Interviewer: What surface of the target does the binder cover?

Designer: A mostly helical face of a PhoU domain-containing protein from Gemmatimonadota, where hydrophobic patches lie among charged side chains, many of them arginines. The binder is a 93-residue minibinder with four helices. Nothing here is measured: structures and binding outcomes alike are computed.

Interviewer: The target sequence is: MVDLLATLQPMARDPRLLLEMARQARGMLSGALDAFVRGDGALGRDICRRDDSVDALNRSVFRILLTHMMENPHIIGAAMELFLVSRNLERVADLATNIAEDVVFVVEGKTIKHHAEG

The starting binder is: HMSIATMVAILERVFGKLANGEDLTESDVAAYPAVVRELRDIDDAADDDDDDQDERRLKRKLKRAAKRGDIAEVRKLLRKLEKKKEKRVAKKQ

Structure prediction before any mutation:
């Protein structure tokens, strides 16, 4: 079994970055699905804007983990697992953004088509 | 066979407990490695471009250098990994 404390040791002093990434990814996925169900283009646009925040968090996590690995090469295995987690949270946010973009496209297309009615 | 939503919820719960100084349950300790294994499988199955393949090669070299205690090579490989990540972020919209 992987030792959870050893795995998280590089981020033990500041797990809040990974927590915030997880919160944003979860909120964006849930929000994108809600926007899809409700046909809510404004919510869709909000989700698209949040993607920049997740990208910035991912960059911060990457820099912190690199610094820790350069200071202590013994933690490289655990740090690589955290890179994997951070990358996949970014992928979830990208998925949510793609869904939200589709909602905005459909809603704005319907709005334009309806107004153009003869 | 764990859903994306379930994986993210587990990660949020574990990182939240760590941030708040809360104890992890036996369930948390079991669930986190299961999430990591699922994510590793997803990452391994992803369609990779040349930059992704290069990054994986660097990570493998990094793990081997660390295992043999070659600190100079570790630092060299970490700098290469840092440069590759920065270049990739700049290309992303």
């Amino acid at each position: 079994m992987v030792d959870l404390l050893a795995t998280l040791q590089p981020m033990a002093r500041d797990p809040r970055l990974l927590l915030e990434m997880a919160r944003q990814a979860r909120g964006m996925l849930s929000g994108a699905l809600d926007a899809f169900v409700r046909g809510d283009g404004a919510l869709g646009r909000d989700i698209c804007r949040r993607d920049d925040s997740v990208d910035a968090l991912n960059r911060s996590v990457f820099r912190i983990l690199l610094t820790h690995m350069m200071e202590n090469p013994h933690i490289i295995g655990a740090a690589m697992e955290l890179f994997l987690v951070s990358r996949n949270l970014e992928r979830v946010a990208d998925l949510a953004t793609n869904i939200a973009e589709d909602v905005v496209f459909v809603v704005e297309g319907k709005t334009i088509k309806h107004h153009a009615e003869g | 066979h764990m859903s994306i939503a379930t994986m993210v919820a587990i990660l949020e719960r574990v990182f939240g407990k760590l941030a708040n100084g809360e104890d992890l349950t036996e369930s948390d300790v079991a669930a986190y490695p299961a999430v990591v294994r699922e994510l590793r499988d997803i990452d391994d199955a992803a369609d990779d471009d040349d930059d992704d393949q290069d990054e994986r090669r660097l990570k493998r070299k990094l793990k081997r250098a660390a295992k043999r205690g070659d600190i100079a090579e570790v630092r060299k490989l970490l700098r290469k990994l840092e440069k590759k990540k920065e270049k990739r972020v700049a290309k992303k919209q």

The first trial is D43R+V89A. Binder Asp43, in helix 2, touches target Leu84 and forms salt bridges with Arg87 and Arg91. Binder Val89, in helix 4, rests on target Arg59. Is the variant predicted to bind more or less avidly?

Designer: Far less avidly, it seems, with no reliable bound arrangement predicted. An arginine facing two target arginines probably turns attraction into repulsion, though V89A may contribute.

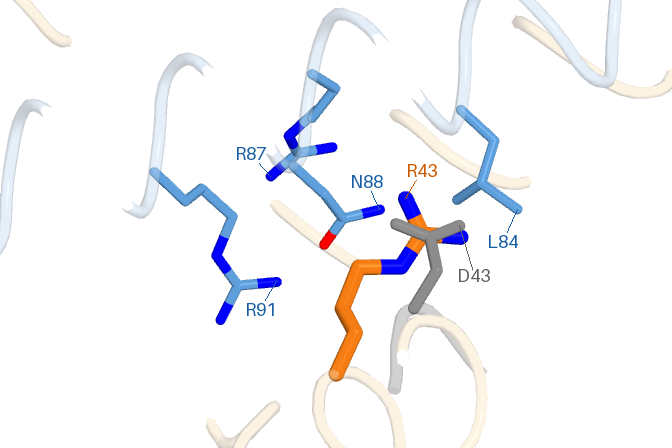
D43R near target Leu84, Arg87, Asn88 and Arg91, with the old side chain gray, the new one orange and target residues blue. Here and below, any dashes link polar atoms that lie close in one sampled model; only those that persist from model to model count as bonds in the text.

Interviewer: In helix 1, binder Glu12 pairs with target Arg23 and Arg26. In helix 4, binder Leu78 lies against target Met69 and Met70. Does E12R+L78M raise, lower or preserve predicted binding?

Designer: It lowers it sharply, and the model cannot place the binder with confidence. Reversing a charge beside two arginines is the likelier cause, but the edits are not separated.

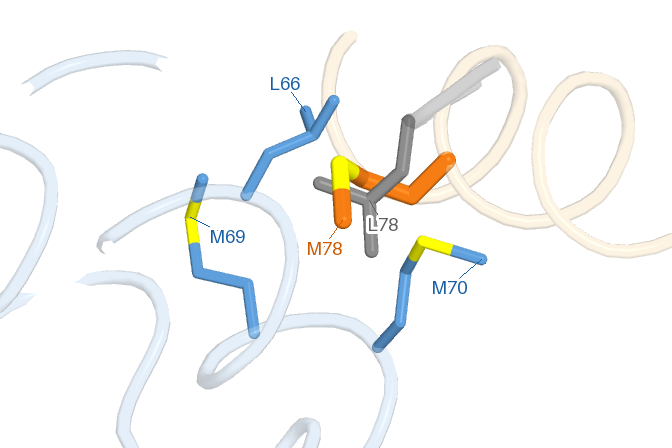
L78M with target Leu66, Met69 and Met70.

Interviewer: Binder Leu39, in helix 2, contacts target Leu84, Val85 and Asn88, while binder Lys85, in helix 4, leans on target Phe62. Should L39D+K85I bind less or more avidly than the running best, according to the model?

Designer: Much less avidly; no convincing complex is predicted. Pressing a carboxylate against hydrophobic side chains probably strips away its water without compensation. The part played by K85I is unknown.

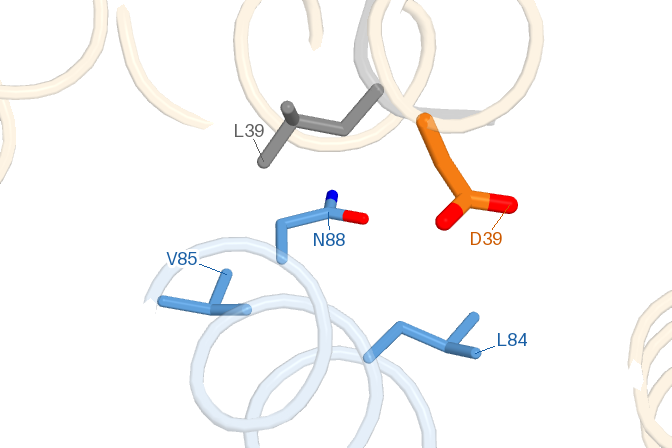
L39D with target Leu84, Val85 and Asn88.

Interviewer: Binder Leu11, in helix 1, sits against target Val85 and Leu89. Does L11N reduce the predicted hold?

Designer: Yes, the modelled hold is greatly reduced, and the binder's placement becomes uncertain. Asparagine is near leucine in size but polar, which suggests that this patch needs a hydrophobic partner.

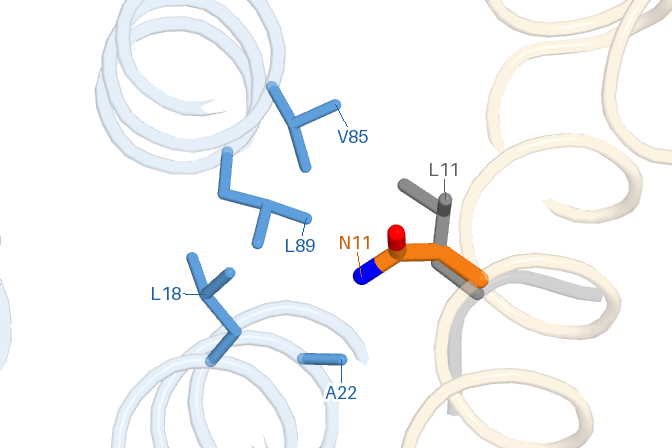
L11N with target Leu18, Ala22, Val85 and Leu89.

Interviewer: L39R alone replaces the binder leucine that meets target Leu84, Val85 and Asn88. Does predicted binding rise?

Designer: No, it falls steeply. Binder Arg39 only grazes target Asn88, and the binder also loses contacts with target Ala22, Leu4 and Leu8. A charged tip seems a poor substitute for hydrophobic bulk here.

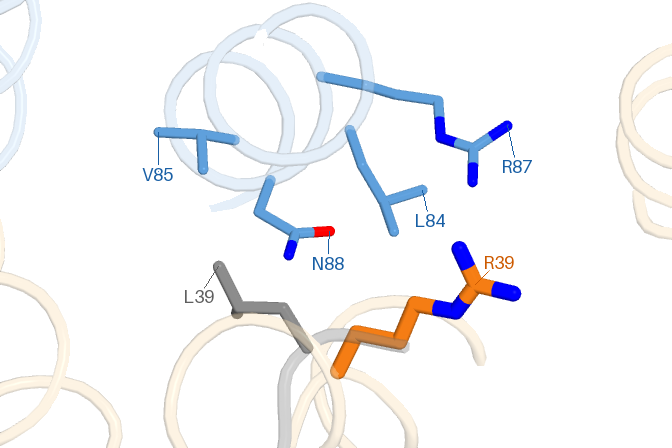
L39R with target Leu84, Val85, Arg87 and Asn88.

Interviewer: Binder Leu62, in helix 3, touches target Ile76, and binder Glu82, in helix 4, touches target Leu66. What is the verdict on L62P+E82Q?

Designer: Unfavourable; predicted binding goes down. Neither new residue keeps a stable contact. The binder shifts, gaining a hydrogen bond to target Asn88 but losing helix 3 contacts with target Ile76, Met80 and Arg87. Proline may distort that helix, although E82Q could share the blame.

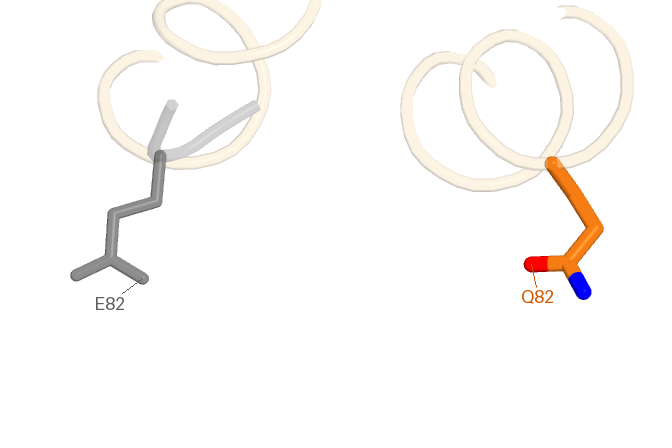
E82Q, with the old binder laid onto the new pose and no target residue near enough to draw.

Interviewer: L39N+A66L changes binder Leu39, on target Leu84, Val85 and Asn88, and binder Ala66, which meets target Ile76 from helix 3. Is modelled binding more or less avid?

Designer: Far less avid, apparently, and no dependable binding mode emerges. Losing hydrophobic character at binder position 39 would fit the aspartate and arginine results too, but the larger Leu66 might also crowd the interface.

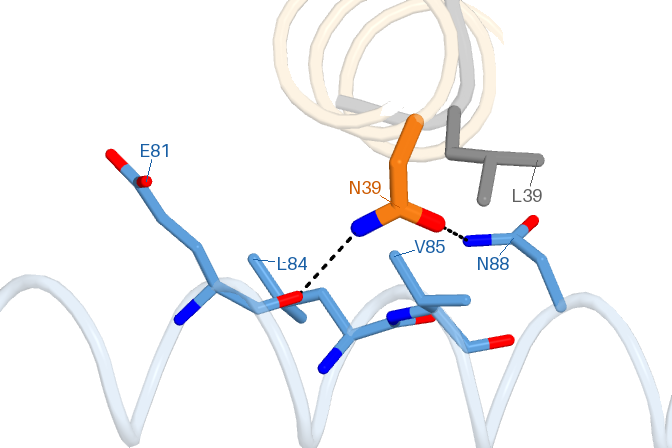
L39N with target Glu81, Leu84, Val85 and Asn88.

Interviewer: The running best is still the starting binder. L39F+K59M changes that same leucine and binder Lys59, which lies on target Met80 from helix 3. Does it raise, lower or preserve predicted binding?

Designer: It raises it, and both edits carry forward. Binder Phe39 contacts target Leu84 and Asn88, while binder Met59 spans target Met80 and Phe83. Keeping one site hydrophobic and making the other more so plausibly helps, though neither edit can take sole credit.

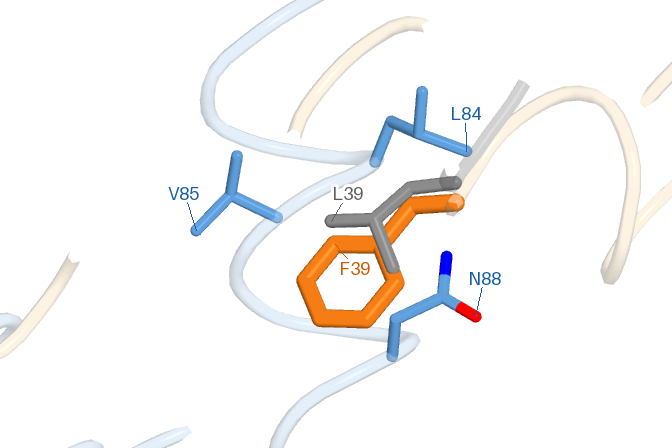
L39F with target Leu84, Val85 and Asn88.

Interviewer: Binder Lys85 rests on target Phe62. Is K85F expected to bind less or more avidly than the running best?

Designer: More avidly, by prediction, so it is kept. Binder Phe85 reaches target Asn58, Arg59, Phe62 and Phe83. Binder Arg88 gains a salt bridge to target Glu90, although binder Phe39 slips off target Leu84. The ring probably fills the space by the two target phenylalanines better than a flexible, charged lysine does.

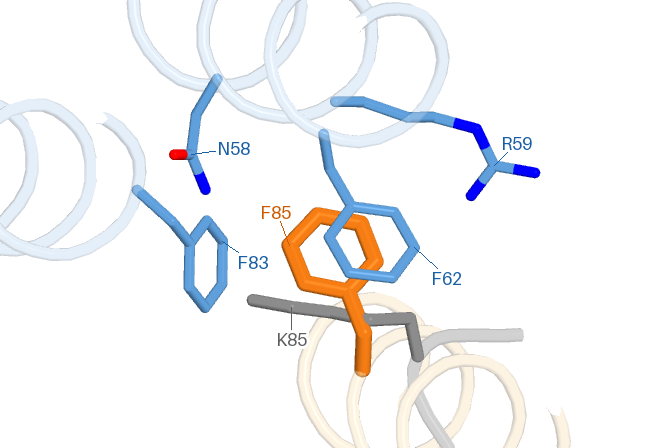
K85F with target Asn58, Arg59, Phe62 and Phe83.

Interviewer: In binder helix 4, Glu82 now touches target Phe62 and Leu66, while binder Glu86 has no consistent partner. Does E82A+E86F reduce the predicted hold?

Designer: No, the computed hold is about the same, and the edits are set aside. Binder Ala82 keeps only target Phe62, while binder Phe86 meets target Phe62 and Arg63. A salt bridge from binder Asp48 to target Arg87 disappears. Gains and losses may cancel.

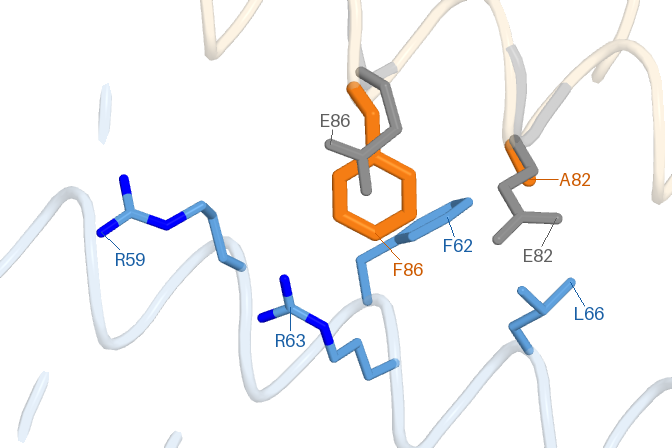
E82A+E86F with target Arg59, Phe62, Arg63 and Leu66.

Interviewer: Binder Val36, in helix 2, sits against target Glu81. Does predicted binding rise after V36A?

Designer: No, it falls a long way. Binder Ala36 scarcely reaches target Glu81, and binder Ala19 trades its contact with target Pro15 for a backbone hydrogen bond to target Arg16. Valine's branches probably fill space that alanine leaves empty, though the contacts hardly explain so large a drop.

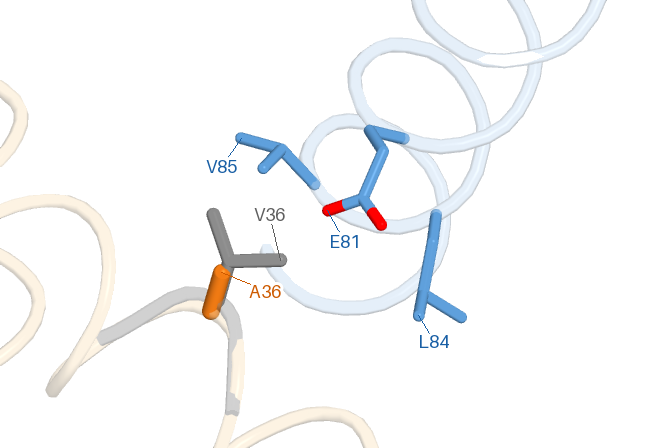
V36A with target Glu81, Leu84 and Val85.

Interviewer: V36Y+A46W replaces that valine on target Glu81 along with binder Ala46, a loop residue just brushing target Arg91. What is the verdict?

Designer: Unfavourable; computed binding declines. Yet binder Tyr36 contacts target Glu81 and Leu84, and binder Trp46 lies against target Arg91, so the contacts do not explain the loss. One of the rings may be too bulky to fit comfortably.

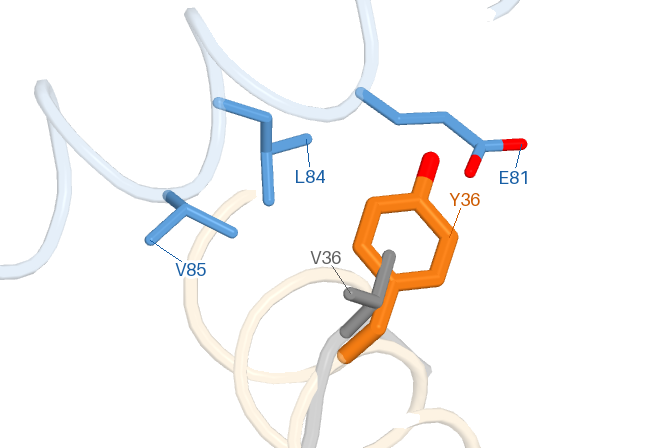
V36Y with target Glu81, Leu84 and Val85.

Interviewer: Binder Asp43 touches target Leu84 and pairs with Arg87 and Arg91, while binder Phe85 nestles among target Asn58, Arg59, Phe62 and Phe83. After D43N+F85N, is predicted binding more or less avid?

Designer: Less avid, it seems. Binder Asn43 keeps target Leu84 and hydrogen bonds to Arg91, but the salt bridges are gone. Binder Asn85 retains only target Phe62. Losing the charge and losing the ring could both matter.

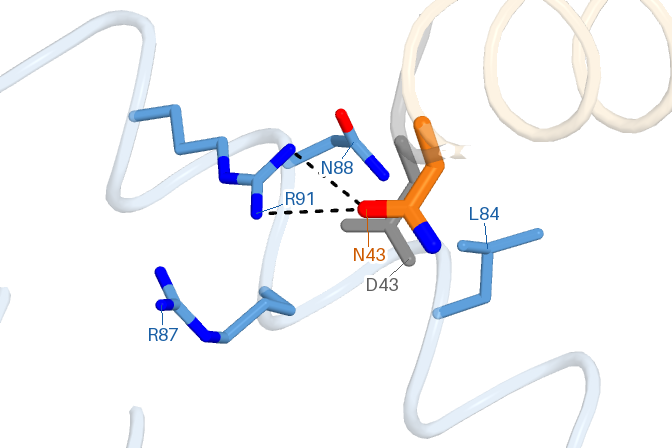
D43N with target Leu84, Arg87, Asn88 and Arg91.

Interviewer: Binder Leu18, in helix 1, touches target Leu8, and binder Val89 now only skims target Arg59. Does L18Q+V89M raise, lower or preserve modelled binding?

Designer: It raises it, giving a new running best. Binder Gln18 contacts target Leu8 and Pro15 and hydrogen bonds to that leucine's backbone. Binder Met89 reaches target Asp55 and Arg59, and binder Asn20 gains a hydrogen bond to target Arg16. An amide with a partner, methionine's longer reach, or both may be responsible.

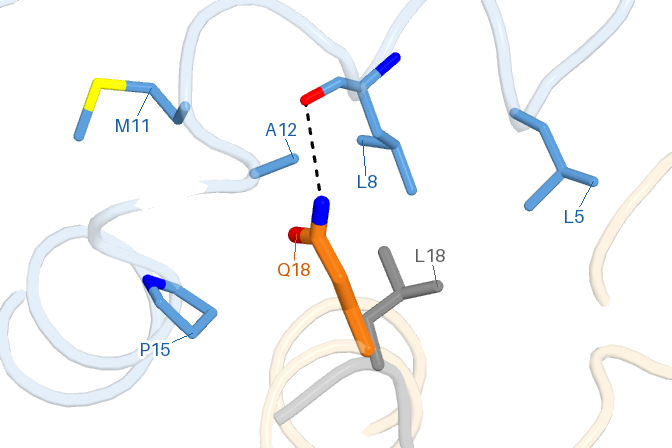
L18Q with target Leu5, Leu8, Met11, Ala12 and Pro15.

Interviewer: Q18L+F85K reverts the binder glutamine bonded to target Leu8 and the binder ring beside target Phe62 and Phe83. Is it predicted to bind less or more avidly than the running best?

Designer: Far less avidly, the model says. Binder Leu18 still touches target Leu8 and Pro15 but lacks the hydrogen bond, and binder Lys85 reaches only target Phe62. Hydrogen bonds to target Arg16 and Asn88 also vanish. Since K85F helps alone, losing the ring probably accounts for some of this.

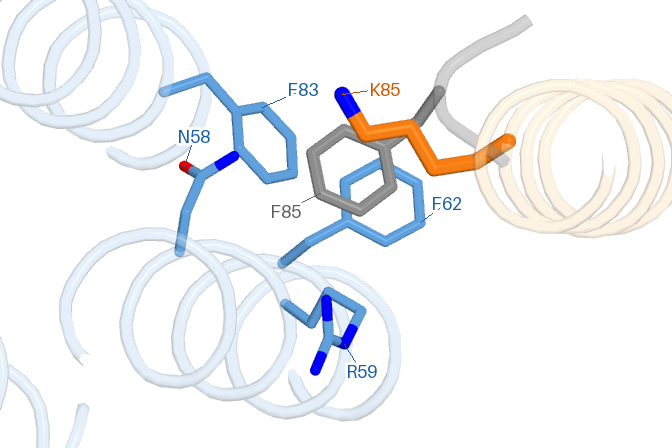
F85K with target Asn58, Arg59, Phe62 and Phe83.

Interviewer: Binder Phe15, in helix 1, sits among target Leu8, Leu18, Leu19 and Val85. Does F15M reduce the predicted hold?

Designer: Yes, the expected hold is weaker. Binder Met15 keeps only target Leu18 and Leu19. Nearby, binder Gln18 loses its hydrogen bond and binder Leu11 loses target Leu89. Hydrophobicity alone seems insufficient; the broad ring probably spans this patch better.

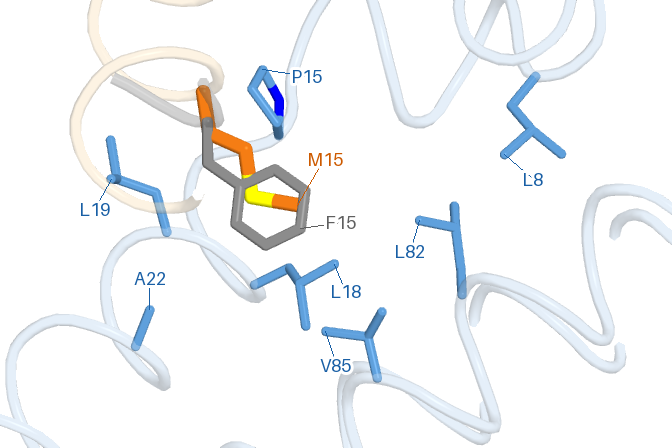
F15M with target Leu8, Pro15, Leu18, Leu19, Ala22, Leu82 and Val85.

Interviewer: Gln93, at the binder's C-terminus, makes only glancing contact with target Arg59. Does predicted binding rise after Q93R?

Designer: No, it stays about flat, and the edit is not kept. Binder Arg93 lies near the like charge of target Arg59, but a mobile chain end may tolerate that.

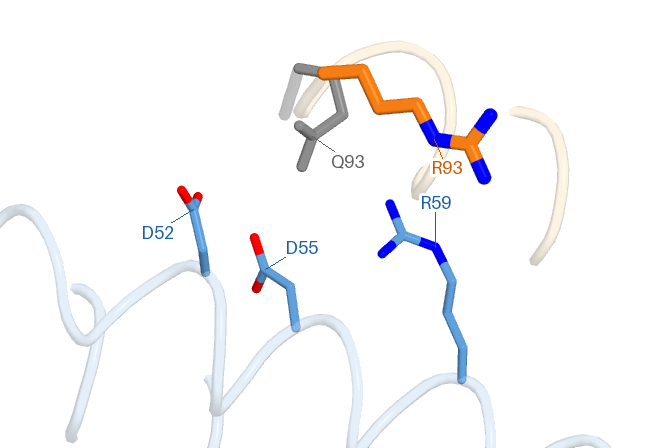
Q93R with target Asp52, Asp55 and Arg59.

Interviewer: Which design is best overall?

Designer: The one carrying L18Q+L39F+K59M+K85F+V89M. It is predicted to bind far better than the start, with a confidently modelled interface.

Its sequence is: HMSIATMVAILERVFGKQANGEDLTESDVAAYPAVVREFRDIDDAADDDDDDQDERRLMRKLKRAAKRGDIAEVRKLLRKLEKKFEKRMAKKQ

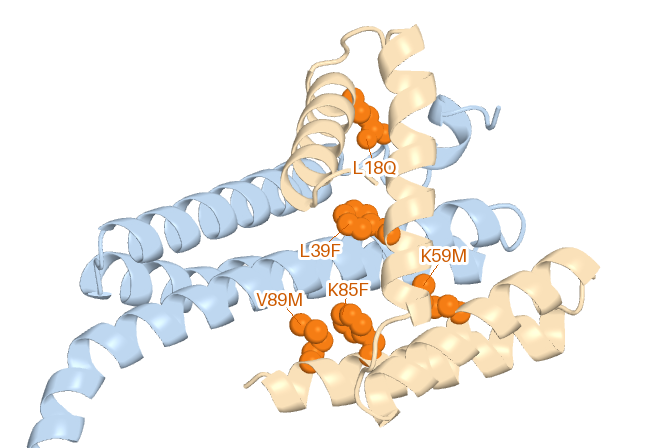
The whole final complex, with the target pale blue, the binder pale orange and side chains that differ from the start as orange spheres.

Interviewer: What does this target want from a binder?

Designer: The predictions favor well-fitted hydrophobic side chains. Single edits give the clearest support: phenylalanine at binder positions 15 and 85, leucine at 11 and valine at 36. Binder position 39 suits leucine or phenylalanine. Methionines at 59 and 89 and a glutamine at 18 that bonds to the target backbone also belong to the best design, though their support comes from paired edits.

Around these, the predictions favor acidic residues opposite the target's arginines: binder Glu12 facing target Arg23 and Arg26, and binder Asp43 facing target Arg87 and Arg91. That too is inferred from paired edits.

They argue against a polar residue at binder position 11, polar or charged ones at 39, shrinking Val36, and removing the rings at 15 and 85. Reversing those acidic charges and putting proline in helix 3 also look risky, and extra bulk does not reliably improve predicted binding even when it adds contacts.